# Fitting a minibinder to a Cyanovirin-N domain protein

Our starting design is a 71-residue minibinder that rests two helices against a Cyanovirin-N domain-containing protein from *Monilinia vaccinii-corymbosi*. Every structure and outcome here is computed rather than measured, judged from the predicted interface.

Target: MAKLSFSVLIISLLASVANAQQPTQGAVLGFLDNSICNIPTAFLNNDPGSVDYGKLTVECPPNSGVLRTIWLDKCISVSANGHLQWDAKNPGFLRKCSGCRLVRNRVVECSCSKGFTSIALSDGILFDKDSGNLLCPGGLLTSRS

Starting binder: QPSRAFLERAADRFRQIFHAIAQQVQRLRERRARGDDDDDSDDIAALISPLQQIMQILRAMNQILAEQLQQ

Here is the predicted structure of the unmutated complex.
Amino acid sequence: MAKLSFSVLIISLLASVANAQQPTQGAVLGFLDNSICNIPTAFLNNDPGSVDYGKLTVECPPNSGVLRTIWLDKCISVSANGHLQWDAKNPGFLRKCSGCRLVRNRVVECSCSKGFTSIALSDGILFDKDSGNLLCPGGLLTSRS
Amino acid sequence: QPSRAFLERAADRFRQIFHAIAQQVQRLRERRARGDDDDDSDDIAALISPLQQIMQILRAMNQILAEQLQQ
Repeated sequence: MAKLSFSVLIISLLASVANAQQPTQGAVLGFLDNSICNIPTAFLNNDPGSVDYGKLTVECPPNSGVLRTIWLDKCISVSANGHLQWDAKNPGFLRKCSGCRLVRNRVVECSCSKGFTSIALSDGILFDKDSGNLLCPGGLLTSRS
Repeated sequence: QPSRAFLERAADRFRQIFHAIAQQVQRLRERRARGDDDDDSDDIAALISPLQQIMQILRAMNQILAEQLQQ
């Protein structure tokens, strides 16, 4: 009986974490939240000589042992003003920028045609739990303007 | 006193190691799922367990470094 009480407590705690993801129909969730992806594991390959140049990799869901990837060069462009921006129609920033790196697991910083610029990954990338994919729809995920 | 740049490089190195180990565990799991021989399955399982323990340590270290770098 006491043994069942401990097991029920563990299951209840796990269910509470799972229920913290309460879905909202139509809501678009970024991968900022550690309940969605293990953000401290996020890594950007920034070696221009690598076949994986521009590949973001992160464990999703947390503690799954499963790595998810997304190619940032298919998600981001450089605006006419030299700023990184989310763009799914005409993406491509790596050919226009140098020294790109991932800062604080959340921000990509590059030196581009008009100088230093940055973009917050949580504003444009989501994890789709149904497909297991990281996606970049081409705009700010939570922006109301 | 380690600099922010040093902590960032260390965190990136731990992430690289974590990703390499996670990929190896995935390859071993796929090999185990394909195996027709129970003896090979047990041997493969014995390889996976210590790698998963290392991954848990690396997750904890990545979390600690991420918290320090948020300050």

On the binder's first helix, Arg15 lies along the target's Thr41, Ala42 and Phe43, hydrogen-bonding to Asn105 and to the backbone of Pro40 and Ala42. Binder His19 hydrogen-bonds to the backbone of target Thr41 and touches Phe43, Thr57 and Leu67. Binder Glu8, Gln16, Phe18 and Ala22 add further contacts.

On the second helix, binder Arg59 forms a salt bridge with target Glu59, while binder Asn62 and Ala66 lean on target Pro40. Each mutant is made from, and compared with, the best design so far, which we call the incumbent.

## 1. Binder positions 22 and 59

If you changed alanine 22 to glycine and arginine 59 to threonine, what would you anticipate? A large decline in predicted binding, with no reliable pose. Ala22 touches target Leu67, and Arg59 meets target Glu59 and Asn63. Glycine tends to loosen helices and threonine cannot form a salt bridge, so either could be responsible.

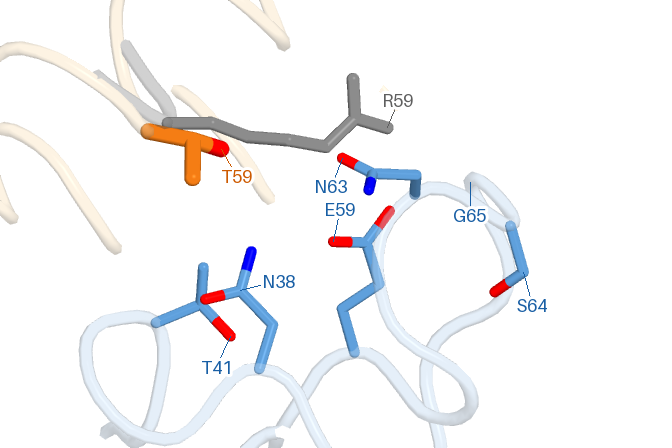
Arginine 59 to threonine, overlaid on the earlier pose near target Glu59 and Asn63, with the old side chain gray, the new one orange and target residues blue. Throughout, dashed lines are the polar contacts of just the one model drawn; some don't hold up in repeat predictions, and the text doesn't count them.

## 2. Binder position 43

How does binding shift, if at all, with aspartate 43 to methionine? In the prediction it hardly moves. Neither side chain makes lasting contact with the target, which probably explains the indifference. Binder Arg15 loses its hydrogen bond to target Asn105 at no evident cost. The starting design remains the incumbent.

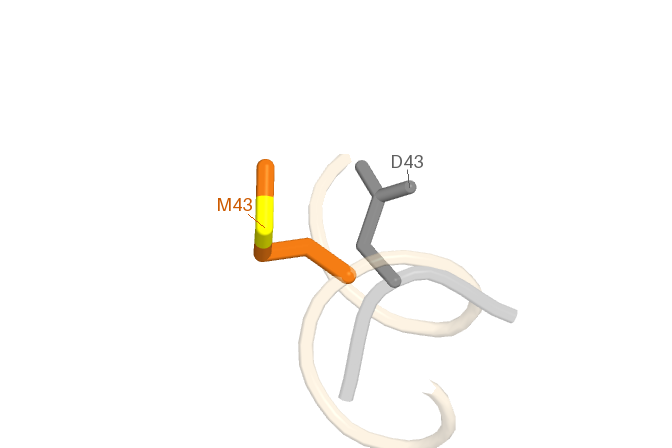
Aspartate 43 to methionine, with the old binder overlaid on the new pose and no target residue close enough to draw.

## 3. Binder position 70

How would glutamine 70 to threonine change the interaction? The modelled strength stays about the same. Gln70 only grazes target Arg104, and the shorter threonine has no stable contact, so that touch seems dispensable. The substitution is not kept.

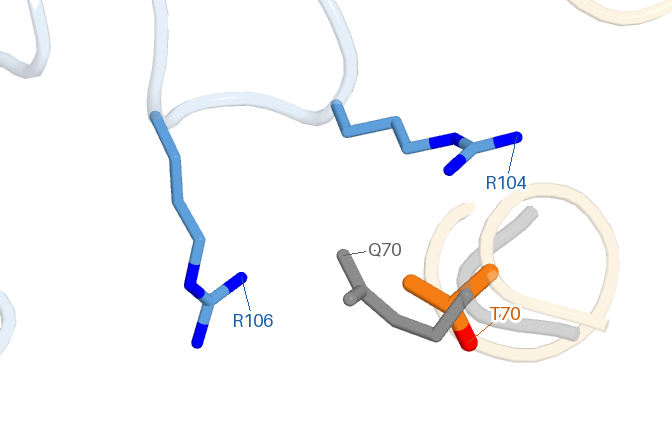
Glutamine 70 to threonine, with target Arg104 and Arg106.

## 4. Binder positions 22 and 62

Does changing alanine 22 to phenylalanine and asparagine 62 to leucine leave binding intact? No, predicted binding is impaired, and the pose becomes uncertain. An aromatic ring may crowd target Leu67 where a methyl group fits, while leucine removes a polar amide beside target Pro40. We cannot separate these effects.

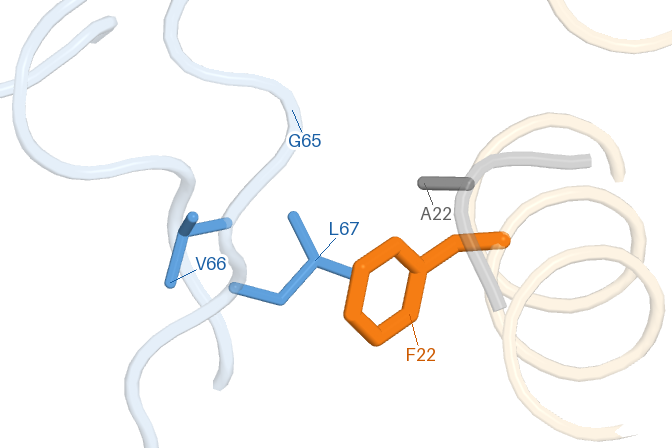
Alanine 22 to phenylalanine, with target Gly65, Val66 and Leu67.

## 5. Binder positions 18 and 70

Do phenylalanine 18 to methionine and glutamine 70 to glutamate weaken or strengthen the grip? They are predicted to weaken it greatly, leaving no trustworthy pose. Phe18 sets a rigid, flat ring against target Thr41 and Glu59, which flexible methionine may imitate poorly. Position 70 has tolerated threonine, so suspicion leans toward position 18, although the new charge is not cleared.

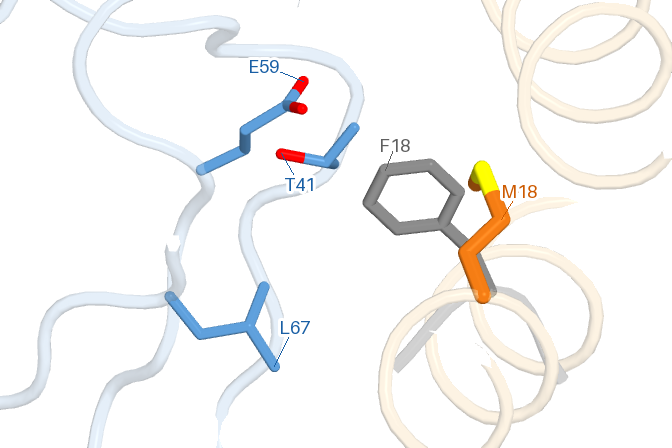
Phenylalanine 18 to methionine, overlaid on the earlier pose near target Thr41, Glu59 and Leu67.

## 6. Binder positions 8 and 66

What would you expect from glutamate 8 to lysine with alanine 66 to leucine? A steep fall in computed binding, and no settled pose. Glu8 forms a salt bridge with target Arg101, which lysine would tend to repel. Leucine may also be too bulky where Ala66 meets target Pro40.

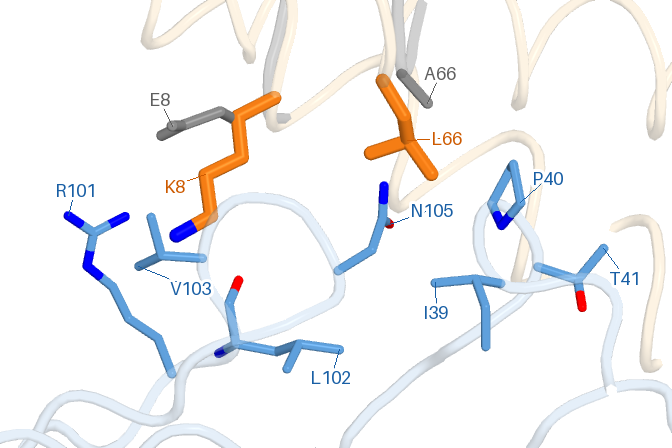
Glutamate 8 to lysine and alanine 66 to leucine, overlaid on the earlier pose near target Arg101 and Pro40.

## 7. Binder positions 8 and 16

Does binding shift with glutamate 8 to glutamine and glutamine 16 to asparagine? The prediction moves sharply downward, with no dependable pose. Both substitutions look mild, but one removes the charge that pairs with target Arg101, and the other shortens a side chain resting on target Phe43. Either loss might matter.

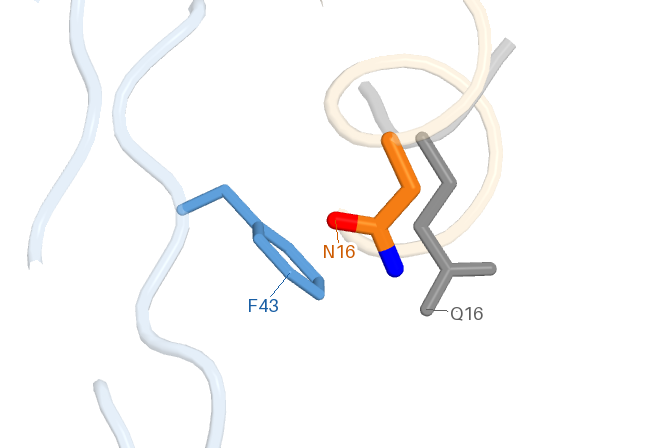
Glutamine 16 to asparagine, overlaid on the earlier pose near target Phe43.

## 8. Binder position 15

What would arginine 15 to histidine do to the interaction? It would weaken it severely, by the prediction, and the binder has no convincing placement. This time a single substitution is responsible. Histidine is shorter and mostly neutral, so it probably cannot both lie along target Thr41 to Phe43 and reach the oxygen atoms that accept arginine's hydrogen bonds.

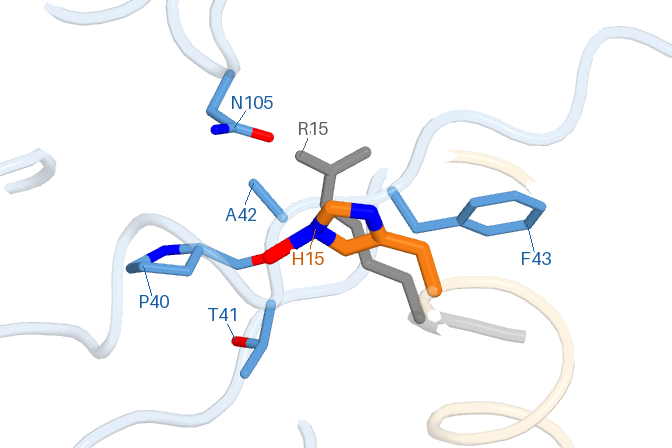
Arginine 15 to histidine, with target Pro40 to Phe43 and Asn105.

## 9. Binder positions 15 and 69

Does binding survive arginine 15 to glutamate with leucine 69 to isoleucine? No, the modelled binding is far worse and the pose unreliable. Glutamate brings negative charge toward the target's backbone carbonyls and cannot donate hydrogen bonds to them. Leu69 only brushes target Arg104, making position 15 the likelier cause, though this mutant does not isolate it.

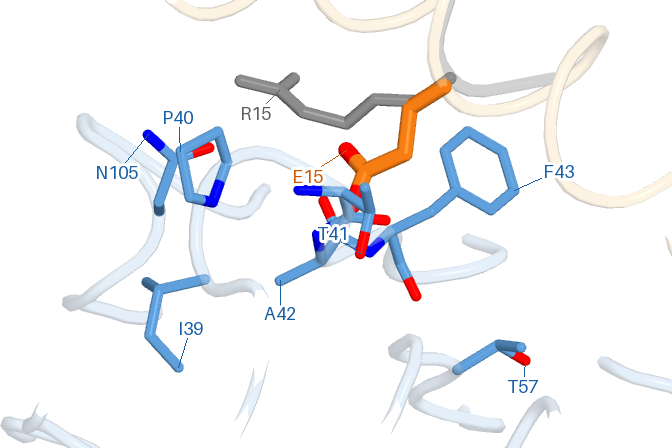
Arginine 15 to glutamate, overlaid on the earlier pose near target Pro40 to Phe43 and Asn105.

## 10. Binder position 15

Does arginine 15 to lysine loosen or tighten the grip? It is predicted to tighten it greatly, and this mutant becomes the incumbent. Lys15 still lies against target Thr41, Ala42 and Phe43 and hydrogen-bonds to Asn105 and the Ala42 backbone, but gives up the bond to Pro40.

Set beside histidine and glutamate, this suggests that the site suits a long, positively charged hydrogen-bond donor. Why does lysine beat arginine? Its smaller tip may fit more comfortably, but the contacts alone do not explain the gain.

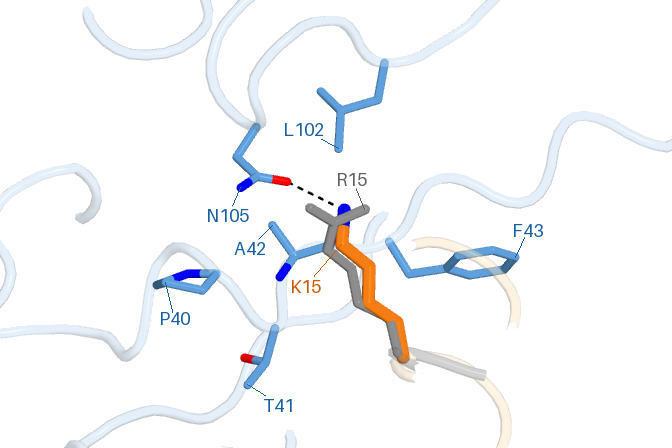
Arginine 15 to lysine, with target Pro40 to Phe43, Leu102 and Asn105.

## 11. Binder positions 12 and 59

With Lys15 now in place, what would you anticipate from aspartate 12 to asparagine and arginine 59 to glutamate? A large predicted decline, without a credible pose. Asp12 rests on target Phe43, and asparagine preserves its shape. The charge reversal is the stronger suspect, since it would set an acid opposite target Glu59, but the two are not tested apart.

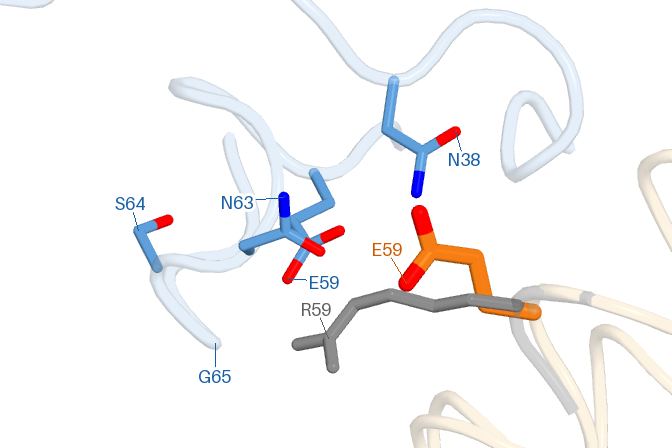
Arginine 59 to glutamate, overlaid on the earlier pose near target Glu59 and Asn63.

## 12. Binder position 69

Which way, if any, does leucine 69 to aspartate move binding? Far downward in the prediction. Where leucine skims target Arg104, aspartate presses against it and forms a salt bridge. But the pose shifts: binder Arg59 loses target Glu59 and Asn63, and binder Ala66 leaves target Pro40. Binder Met55 gains contact with target Asn38, Pro40 and Thr41, apparently too little compensation. An attractive new charge pair has to be weighed against what changes elsewhere.

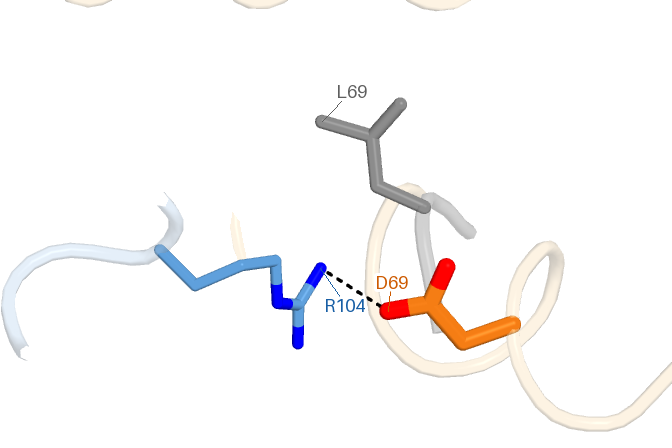
Leucine 69 to aspartate beside target Arg104, with the old binder overlaid on the new pose.

## 13. Binder positions 59 and 62

How would arginine 59 to leucine and asparagine 62 to serine affect the interaction? They would weaken the computed interaction greatly, leaving the pose in doubt. Leucine offers no charge to target Glu59, and serine has less surface to lay on target Pro40. Both may contribute.

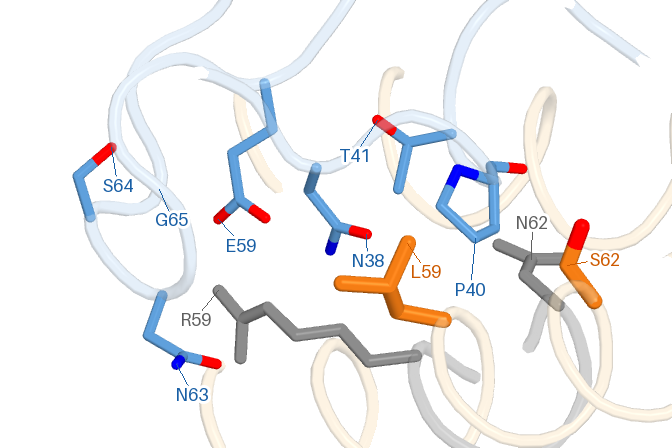
Arginine 59 to leucine and asparagine 62 to serine, overlaid on the earlier pose near target Glu59 and Pro40.

## 14. Binder positions 59 and 63

Do arginine 59 to lysine and glutamine 63 to methionine preserve binding? No, predicted binding suffers badly and no firm pose emerges. Lysine keeps the charge but may lack the reach or forked tip with which arginine engages target Glu59. Gln63 scarcely meets target Pro40, yet methionine could still play a part.

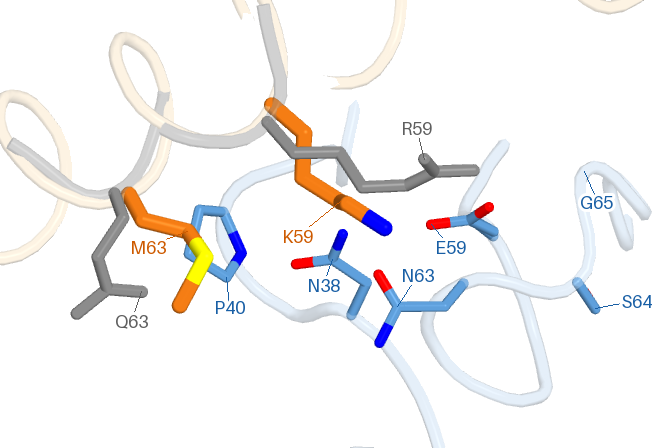
Arginine 59 to lysine and glutamine 63 to methionine, overlaid on the earlier pose near target Glu59, Asn63 and Pro40.

## 15. Binder positions 69 and 70

Is the grip stronger or weaker with leucine 69 to glycine and glutamine 70 to methionine? Much weaker, as modelled, with no reliable placement. Both original residues just graze target Arg104, and Gln70 also brushes Arg106, so contacts explain little. Glycine might fray the end of the helix.

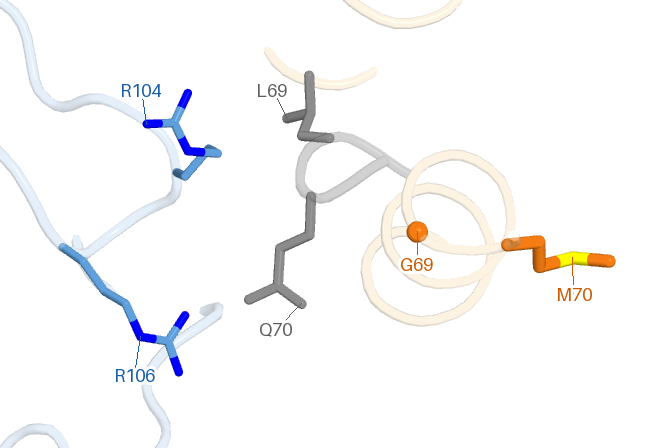
Leucine 69 to glycine and glutamine 70 to methionine, overlaid on the earlier pose near target Arg104 and Arg106.

## 16. Binder positions 59 and 66

What outcome would you expect from arginine 59 to lysine with alanine 66 to histidine? A large drop in predicted binding, with an uncertain pose. Histidine may crowd target Pro40 where alanine sits comfortably. Lysine at 59 has now fared poorly with different partners, which hints that charge alone is insufficient opposite target Glu59, without proving it.

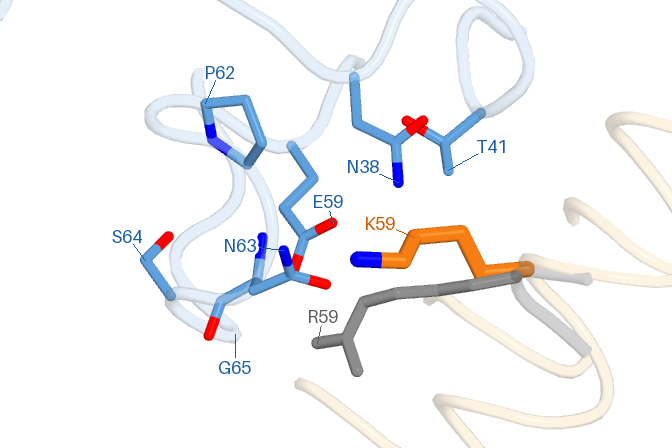
Arginine 59 to lysine, overlaid on the earlier pose near target Glu59 and Asn63.

## 17. Binder position 18

How does binding respond to phenylalanine 18 to arginine? The prediction shifts far downward, and no dependable pose remains. Arginine could in principle pair with target Glu59, but it removes the ring that covers that residue and Thr41. Together with the methionine mutant, this suggests that the spot favors a flat, hydrophobic side chain.

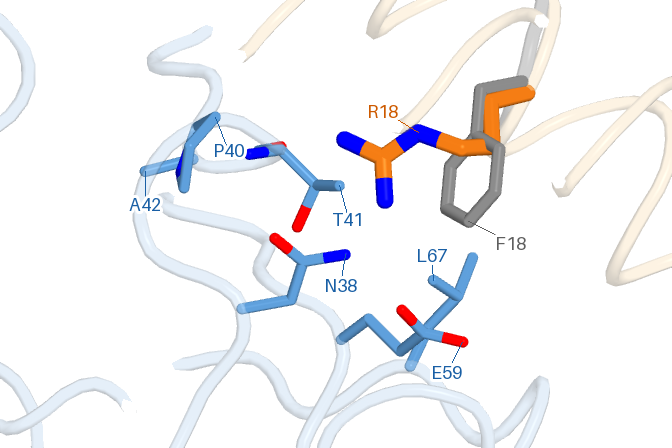
Phenylalanine 18 to arginine, overlaid on the earlier pose near target Thr41, Glu59 and Leu67.

## 18. Binder positions 23 and 55

How would glutamine 23 to arginine and methionine 55 to arginine change the interaction? They are predicted to strengthen it, and this mutant becomes the incumbent. Arg23 keeps glutamine's contact with target Leu67. Met55 only brushes target Gly65, whereas Arg55 forms a salt bridge with target Glu59 and lies against Asn63, taking over both roles from binder Arg59.

The pose shifts as well. Binder Glu8 trades its salt bridge with target Arg101 for a hydrogen bond to the Arg104 backbone, binder Arg29 bonds to the backbone of target Ser64, and binder Leu58 settles on target Pro40. Neither substitution is tested alone, so the credit belongs to the pair.

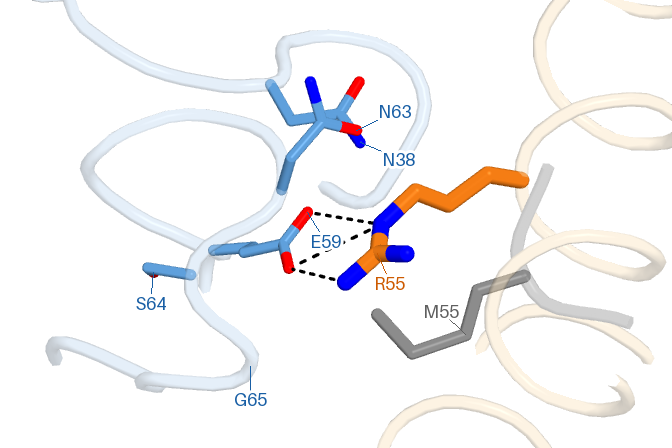
Methionine 55 to arginine near target Glu59 and Asn63, with the old binder overlaid on the new pose.

## What this target wants

The best design carries Lys15, Arg23 and Arg55. It is predicted to bind far better than the start, and its interface is modelled with confidence.

Final binder: QPSRAFLERAADRFKQIFHAIARQVQRLRERRARGDDDDDSDDIAALISPLQQIRQILRAMNQILAEQLQQ

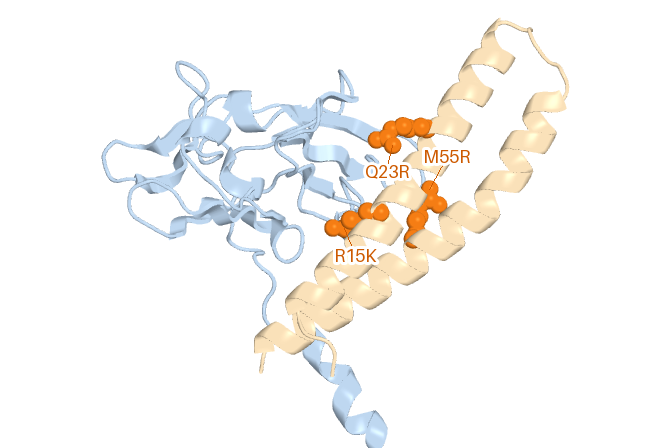
The whole final complex, with the target pale blue, the binder pale orange and the side chains that differ from the start as orange spheres.

The predictions favor a binder that covers the target's Pro40 to Phe43 stretch. Binder position 15 wants a long, positive donor there, with lysine the best of those tried, and position 18 appears to want its aromatic ring. Binder His19 stays bonded to the target's Thr41 backbone, though it is never varied. Binder Asp12 and Gln16 border target Phe43, Ala22 and Arg23 meet target Leu67, and Leu58 and Asn62 cover target Pro40.

The predictions also favor an arginine facing target Glu59, supplied from binder position 59 or, in the final pose, 55. With evidence only from paired substitutions, they more tentatively favor keeping Glu8 and the small alanines at 22 and 66.

They disfavor histidine or an acid at 15, arginine at 18, and aspartate at 69, whose salt bridge comes with a shifted pose and lost contacts elsewhere. Binder positions 43 and 70 each tolerate a substitution, but neither yields a predicted gain.